Student: What surface does this antibody Fv cover on its target, a DUF1801 domain-containing protein from Vagococcus?

Target: MDNTKVTLDQNFNNIAKNYTPEIQILDNDTRDLIYSVLPSVIEVIWEKQKTIGYGISPKKMSGHFCYIAFNKEHVTLGFNYGSELEDSTNLLEGVGKLMRHVKIKNQDILSSKPLRELLIYASSYRVTK

Starting heavy and light chains: VH: EVQLVESGGGLIQPGGSLRLSCVVSGFTRKFYMDSWIRQAPGKGLEWVSVIIGEDYPKYADSVKGRFTISRDSSQNTLYLQMNSLRAEDTAVYYCARDPRNFMAWGQGTLVTVSS VL: DIQMTQSPSPLSASVGDRVTITCQASQDIVPALNWYQQKPGKAPKLLIHDATTLQAGVPSRFSGSGSGTDFTFTISSLQPEDIATYYCQQYLSISMTFGGGTKVEIK

In silico complex, binder last:
Amino acid sequence: MDNTKVTLDQNFNNIAKNYTPEIQILDNDTRDLIYSVLPSVIEVIWEKQKTIGYGISPKKMSGHFCYIAFNKEHVTLGFNYGSELEDSTNLLEGVGKLMRHVKIKNQDILSSKPLRELLIYASSYRVTK
Amino acid sequence: EVQLVESGGGLIQPGGSLRLSCVVSGFTRKFYMDSWIRQAPGKGLEWVSVIIGEDYPKYADSVKGRFTISRDSSQNTLYLQMNSLRAEDTAVYYCARDPRNFMAWGQGTLVTVSS
Amino acid sequence: DIQMTQSPSPLSASVGDRVTITCQASQDIVPALNWYQQKPGKAPKLLIHDATTLQAGVPSRFSGSGSGTDFTFTISSLQPEDIATYYCQQYLSISMTFGGGTKVEIK
Repeated sequence: MDNTKVTLDQNFNNIAKNYTPEIQILDNDTRDLIYSVLPSVIEVIWEKQKTIGYGISPKKMSGHFCYIAFNKEHVTLGFNYGSELEDSTNLLEGVGKLMRHVKIKNQDILSSKPLRELLIYASSYRVTK
Repeated sequence: EVQLVESGGGLIQPGGSLRLSCVVSGFTRKFYMDSWIRQAPGKGLEWVSVIIGEDYPKYADSVKGRFTISRDSSQNTLYLQMNSLRAEDTAVYYCARDPRNFMAWGQGTLVTVSS
Repeated sequence: DIQMTQSPSPLSASVGDRVTITCQASQDIVPALNWYQQKPGKAPKLLIHDATTLQAGVPSRFSGSGSGTDFTFTISSLQPEDIATYYCQQYLSISMTFGGGTKVEIK
């Protein structure tokens, strides 16, 4: 009876269908990357904001470690505590107090070791506390 | 269909080494987690190791320092190098691949560690 | 490390019986739990992920429920082909520990 995963895929597609095929592929690949780092991740979709939050708790923003924000020319991969993460290769952009992001413009960035390591580190930062 | 085929098992004396291979076919996703899981004769399932991406491995305490997981990133082959083998390492070893909550398993390869 | 305690083990039932297997985690694992079926001499087969979500092609007589620390796997009407050992597995951490297994046998 549980259709939770089917509903999440439908809600994702409701946002993604408004973008070019190239952006849709990048969004799906970014989503896959996040799951490959933490298969237990909980995905929360805000369709009106065109964002997807990721954490180990569906009800607490402090438990989220990253998010996807849709854009017409790239995928924004955000890090909820990005200002506190080690970023020796200068992947992170942004000026907020905590949040930082990476603009995913192509597959090369998604496949990079620095991004994967940043995402692995972020997945355990504060989320377990 | 996704298929995983393990090989490289056999009979080995304590203190010996073996390398297991797992060939994956029918798989097209770019991002996934790969694992080795083992099952001693008549016992339950025990995770052994996982690798994320090309170079982020983790190991069970019972094998840490003795086993090394690796993957050929340009091909669909997963490896488990097993050194300093002990009798308690005797098990069927399975490889598995997990792309976004869809875990697929191989059929297993038997490793027997006995004098 | 997250300990998974599975019960009963073993379990005997008749064809047509409702079979219930429970799994208890040593800490909150949210719904990060899988259920597997393993037949003798075969690799495990994933039946349910995220505690409640049935894999494609899995018969509807199989179901899962629960969240947090307490999880239940149910076969609504046991069939002869359901004779197997069933395992829960947590995947909240990448140290993806398994329950001890429940061997289901026909009386």

Tutor: Mainly the helix running from D29 to V37, the following loop with P39 and S40, and a helical stretch from Q107 to I120. Numbering is sequential along each chain. All structures and binding outcomes here are computed, not measured.

Student: With the starting design as the baseline, is binding worse or better with heavy R100P?

Tutor: Far worse, by prediction. Heavy R100, in CDR-H3, forms a salt bridge with target D32 and lies against Y35 and R31, despite R31's like charge. Proline has neither the charge nor the reach, and it constrains the backbone, which may be why no reliable pose emerges.

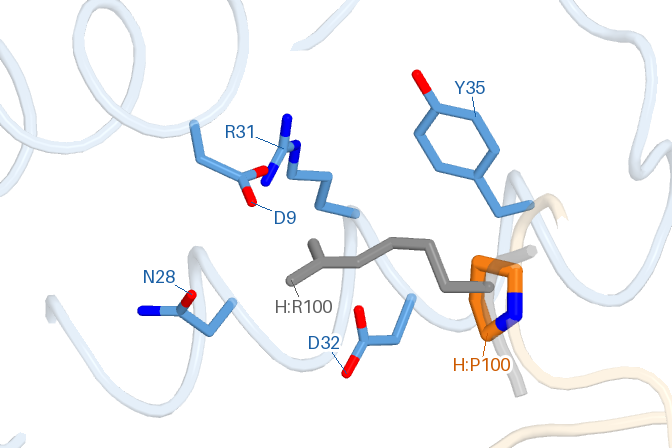
Heavy R100P near target R31, D32 and Y35, with the old side chain gray, the new one orange and the target's residues blue. Only one of the repeated predictions is pictured each time, with dashes for its possible hydrogen bonds; the description keeps to bonds found in a majority of the models.

Student: Do heavy F31Y, I52Y and R100E strengthen or weaken the complex?

Tutor: They weaken the modelled complex greatly, leaving its pose uncertain. In the baseline, heavy F31 rests against target D29, D32, L33 and L110, and heavy I52 against V37. Glutamate at heavy 100 could repel target D32, but the tyrosines may share the blame.

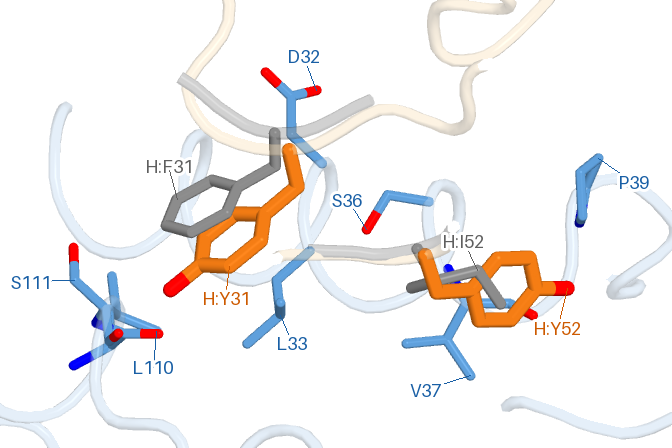
Heavy F31Y and I52Y, overlaid on the earlier pose, near target D32, L33, V37 and L110.

Student: Does a variant with heavy F31G, light A32I and light T52Q bind less or more avidly?

Tutor: Much less avidly, the prediction says, with no dependable pose. Glycine removes the ring covering target L33 and L110, while isoleucine might crowd target S40, where light A32 sits. Light T52 has no stable contact to lose.

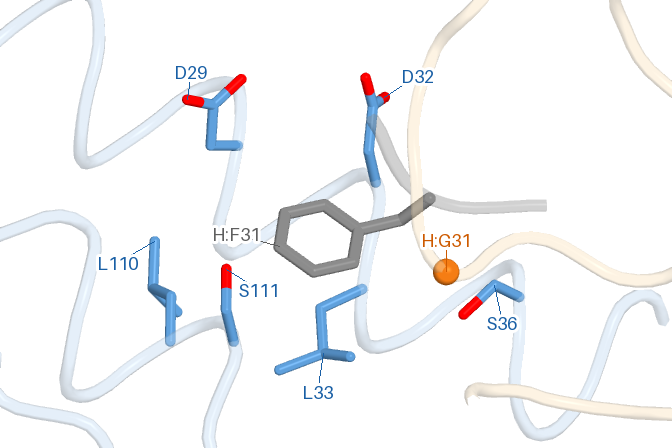
Heavy F31G, overlaid on the earlier pose, near target D29, D32, L33 and L110.

Student: Do heavy F31I and I52D make a poorer binder?

Tutor: Yes, a far poorer predicted binder, again without a trustworthy pose. Branched isoleucine may fit badly where the flat ring lies, and aspartate would bring charge against the nonpolar target V37. Either could be responsible.

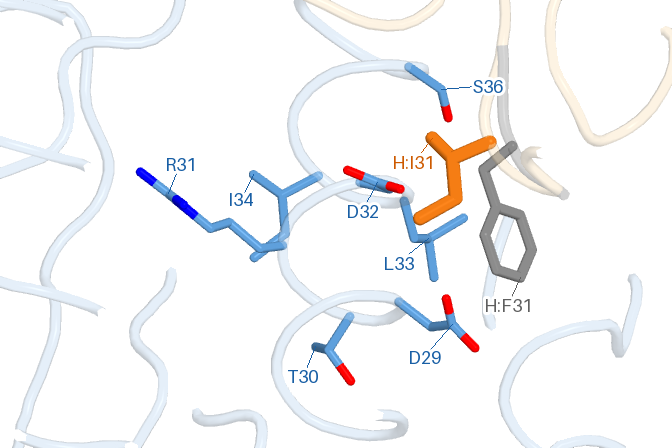
Heavy F31I, overlaid on the earlier pose, near target D29, D32 and L33.

Student: Is binding worse or better with heavy K30E, light A32P and light D50F?

Tutor: It is predicted to be far worse, and the pose is unresolved. Heavy K30 hydrogen-bonds to target Q107, and glutamate would put a negative charge near D29. Proline could distort the light loop beside target S40, while light D50 only grazes K5. The effects cannot be separated.

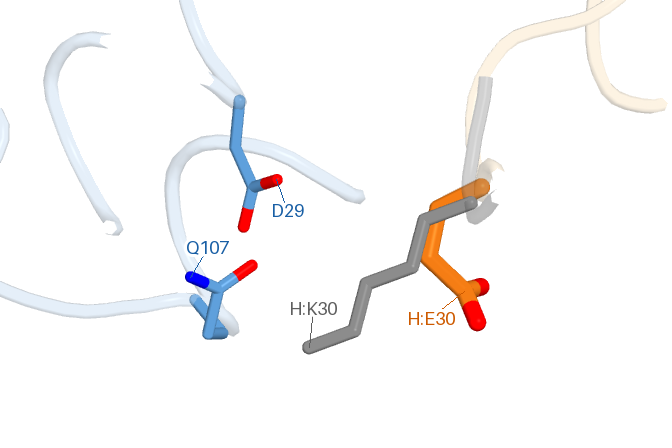
Heavy K30E, overlaid on the earlier pose, near target D29 and Q107.

Student: Does heavy G53L strengthen or weaken the complex?

Tutor: It strengthens the predicted complex and becomes the baseline. The CDR-H2 glycine hardly reaches target R116, whereas leucine packs against it, probably using the arginine's hydrocarbon stem. Heavy F102 also gains contact with target K5, and light M96 with P39.

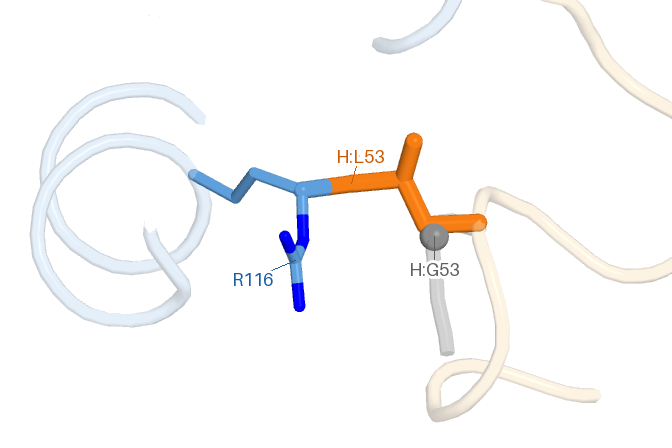
Heavy G53L beside target R116.

Student: Does the heavy M33R variant bind less or more avidly?

Tutor: About equally in the model, so the baseline stays. Both long side chains lie against target P39, suggesting that arginine's stem can stand in for methionine. Light M96 loses its contact with that proline.

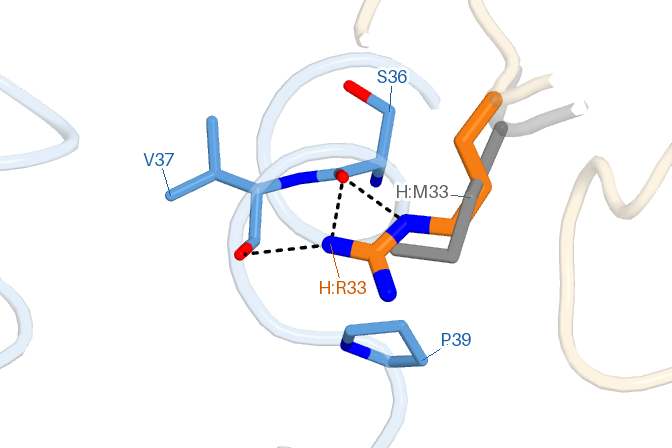
Heavy M33R near target S36, V37 and P39.

Student: Do heavy Y56F and light D50A make a poorer binder?

Tutor: No, a better predicted binder, and both carry forward. Heavy Y56 packs only on target I120, while phenylalanine also meets K113, R116 and E117. Shedding the hydroxyl may let the ring settle among their stems, though the change is not tested alone. Light 50 has no lasting contact either way, and the heavy K30 bond to target Q107 and heavy F102 contact with K5 disappear.

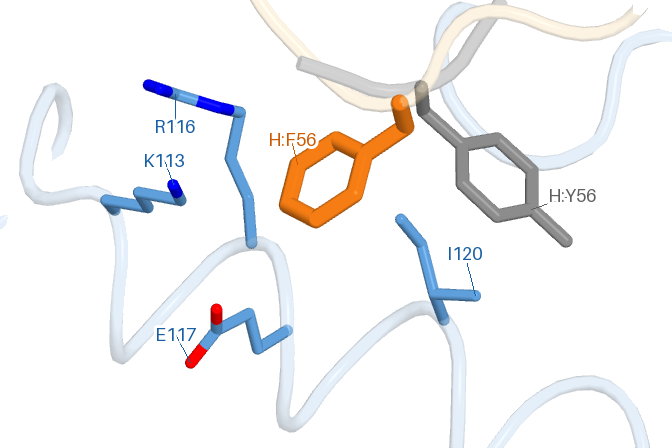
Heavy Y56F among target K113, R116, E117 and I120.

Student: Is binding worse or better with heavy P99I, light Y91F and light I94Y?

Tutor: Better, as computed, and all three join the baseline. Light I94 only brushes target V37 and P39, but tyrosine hydrogen-bonds to the V37 backbone, a plausible contribution. Light 91 keeps its ring on target P39 and S40, and heavy 99 makes no consistent contact before or after. Heavy I52 loses target V37, and light L92 its backbone bond to S40.

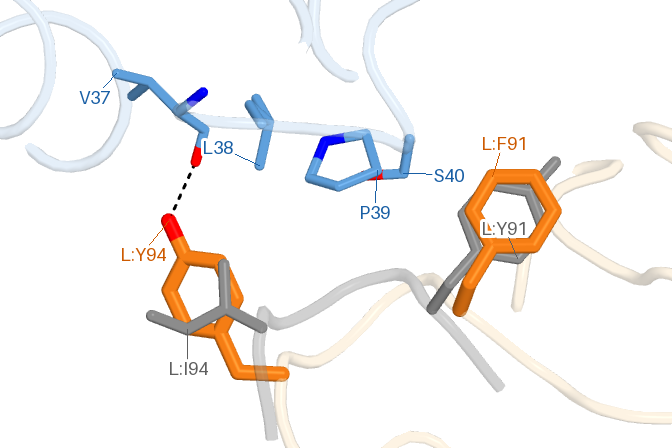
Light Y91F and I94Y along target V37 to S40.

Student: Do heavy Y32N and light T53D strengthen or weaken the complex?

Tutor: They weaken it in the prediction and are dropped. Heavy 32 skims target S36 either way. Light 53 goes from grazing target N3 to packing on T4 and hydrogen-bonding to the K5 backbone, and heavy R29 gains packing on D32. However, heavy F56 loses target R116, and heavy R100 comes near the like-charged K5, which may outweigh those gains.

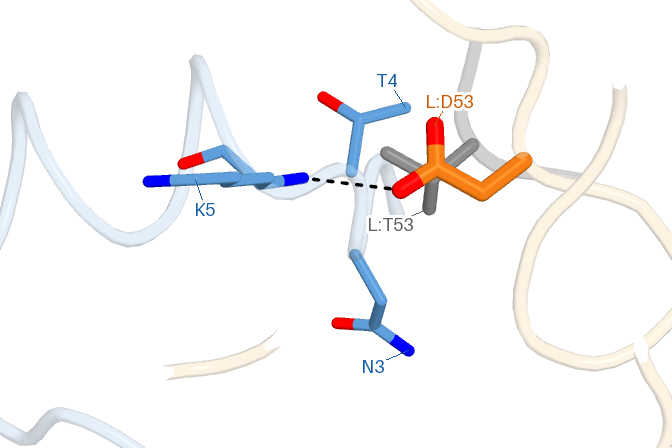
Light T53D beside target N3, T4 and K5.

Student: Does the light T53H variant bind less or more avidly?

Tutor: About as avidly, by prediction, so threonine stays. Histidine packs on target D2, where threonine just brushes N3. Contact so near the chain's end may be worth little.

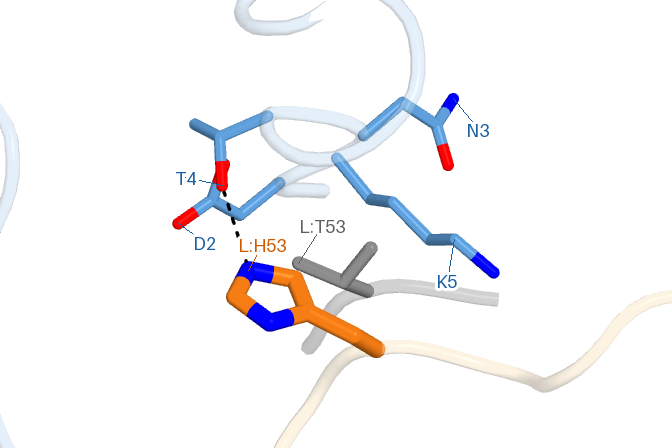
Light T53H near target D2 to K5.

Student: Do heavy D55T and F56M make a poorer binder?

Tutor: Yes, a poorer one in the model, so neither is kept. Heavy D55 packs on target K113 and forms a salt bridge with R116, which neutral threonine scarcely touches. Methionine retains target I120 but loses the ring's contacts with R116 and E117. Both losses probably matter.

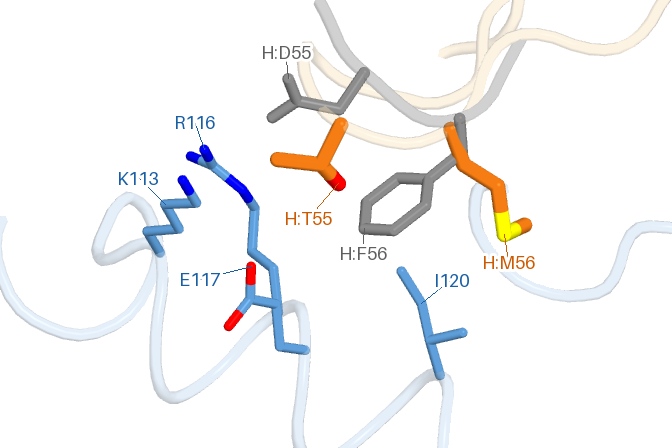
Heavy D55T and F56M near target K113, R116, E117 and I120.

Student: Is binding worse or better with light F91T, L92V and Y94R?

Tutor: Neither; predicted binding is about level, and the baseline stands. Light 91 trades packing on target P39 and S40 for a backbone hydrogen bond to S40. Light 92 shifts its faint contact from S40 to L38, I56 and T128, and light 94 loses its bond to V37. New packing, by heavy M33 and I52 on target V37 and heavy D98 on P39, may compensate.

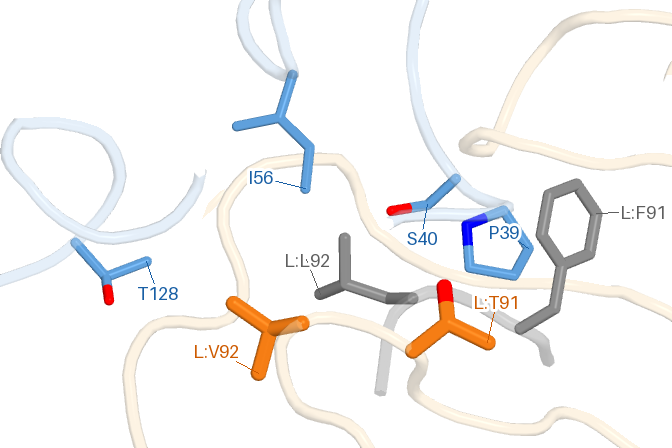
Light F91T and L92V near target P39, S40, I56 and T128.

Student: Do heavy M33R, light V30N and light A50D strengthen or weaken the complex?

Tutor: They strengthen the computed complex, and all are kept. The restored light D50 now packs on target K5 and forms a salt bridge. Heavy 33 stays on P39, and light 30 gives up faint contacts with I42 and P58. Heavy I99 gains target Y35 and S36, and light L92 regains its S40 bond. Since M33R alone made little difference earlier, the salt bridge and added packing are likelier explanations.

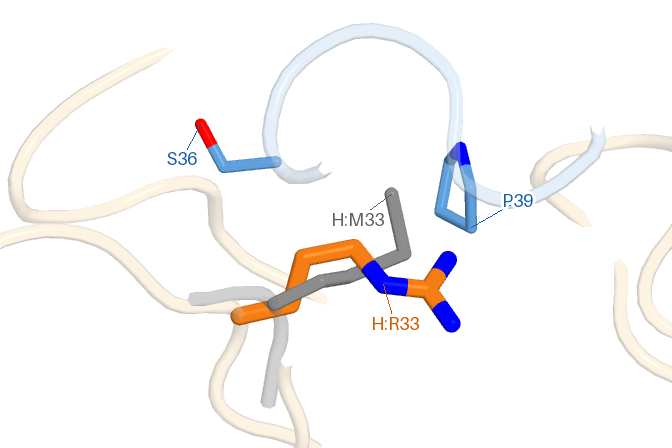
Heavy M33R beside target S36 and P39.

Student: Does a variant with heavy K30H, heavy F31K and light T53M bind less or more avidly?

Tutor: Far less avidly, according to the model, which finds no reliable pose. Heavy K30 only grazes target D29 and Q107, and light T53 only K5. Heavy F31 covers target D29, D32, L33, L110 and S111, so swapping its ring for a charge is the main suspect.

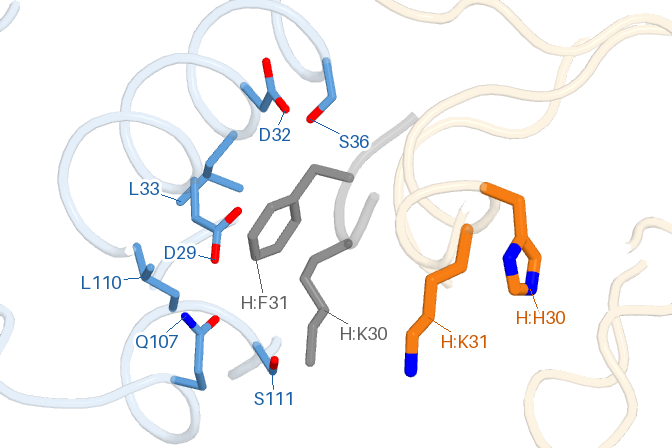
Heavy F31K and K30H, overlaid on the earlier pose, near target D29, L33, Q107 and L110.

Student: Which design is best overall?

Tutor: The one carrying heavy M33R, G53L, Y56F and P99I with light V30N, Y91F and I94Y. It is predicted to bind far better than the start, with a confidently modelled interface.

Final chains: VH: EVQLVESGGGLIQPGGSLRLSCVVSGFTRKFYRDSWIRQAPGKGLEWVSVIILEDFPKYADSVKGRFTISRDSSQNTLYLQMNSLRAEDTAVYYCARDIRNFMAWGQGTLVTVSS VL: DIQMTQSPSPLSASVGDRVTITCQASQDINPALNWYQQKPGKAPKLLIHDATTLQAGVPSRFSGSGSGTDFTFTISSLQPEDIATYYCQQFLSYSMTFGGGTKVEIK

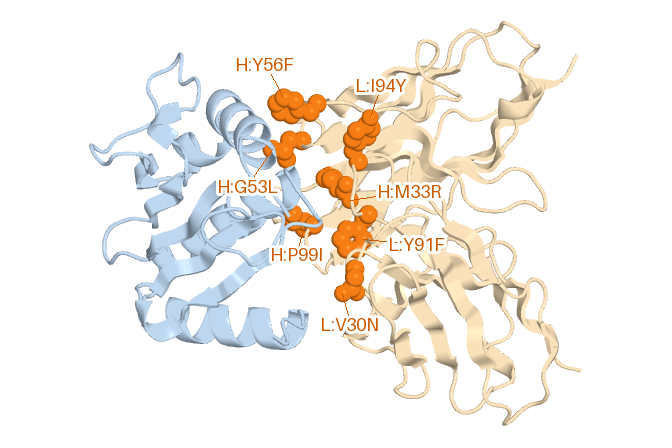
The final complex, with the target pale blue, the binder pale orange and side chains that differ from the start as orange spheres.

Student: What does this target want from a binder?

Tutor: The predictions favor phenylalanine at heavy 31 over target L33 and L110, with arginines at heavy 29 and 100 pairing with D32 and heavy I99 against the same helix. Across target K113 to I120, they favor nonpolar heavy L53 and F56 around the acidic D55. Target P39 accepts a long side chain at heavy 33 and a ring at light 91, though that ring seems replaceable. Light L92 offers its backbone to S40, and an acid at light 50 can pair with K5.

They argue against proline or acid at heavy 100, against giving up heavy D55 and F56 together, and against replacing heavy F31, although it only ever changes alongside other residues. Extra contacts from light 53 to the target's N-terminus bring no predicted gain.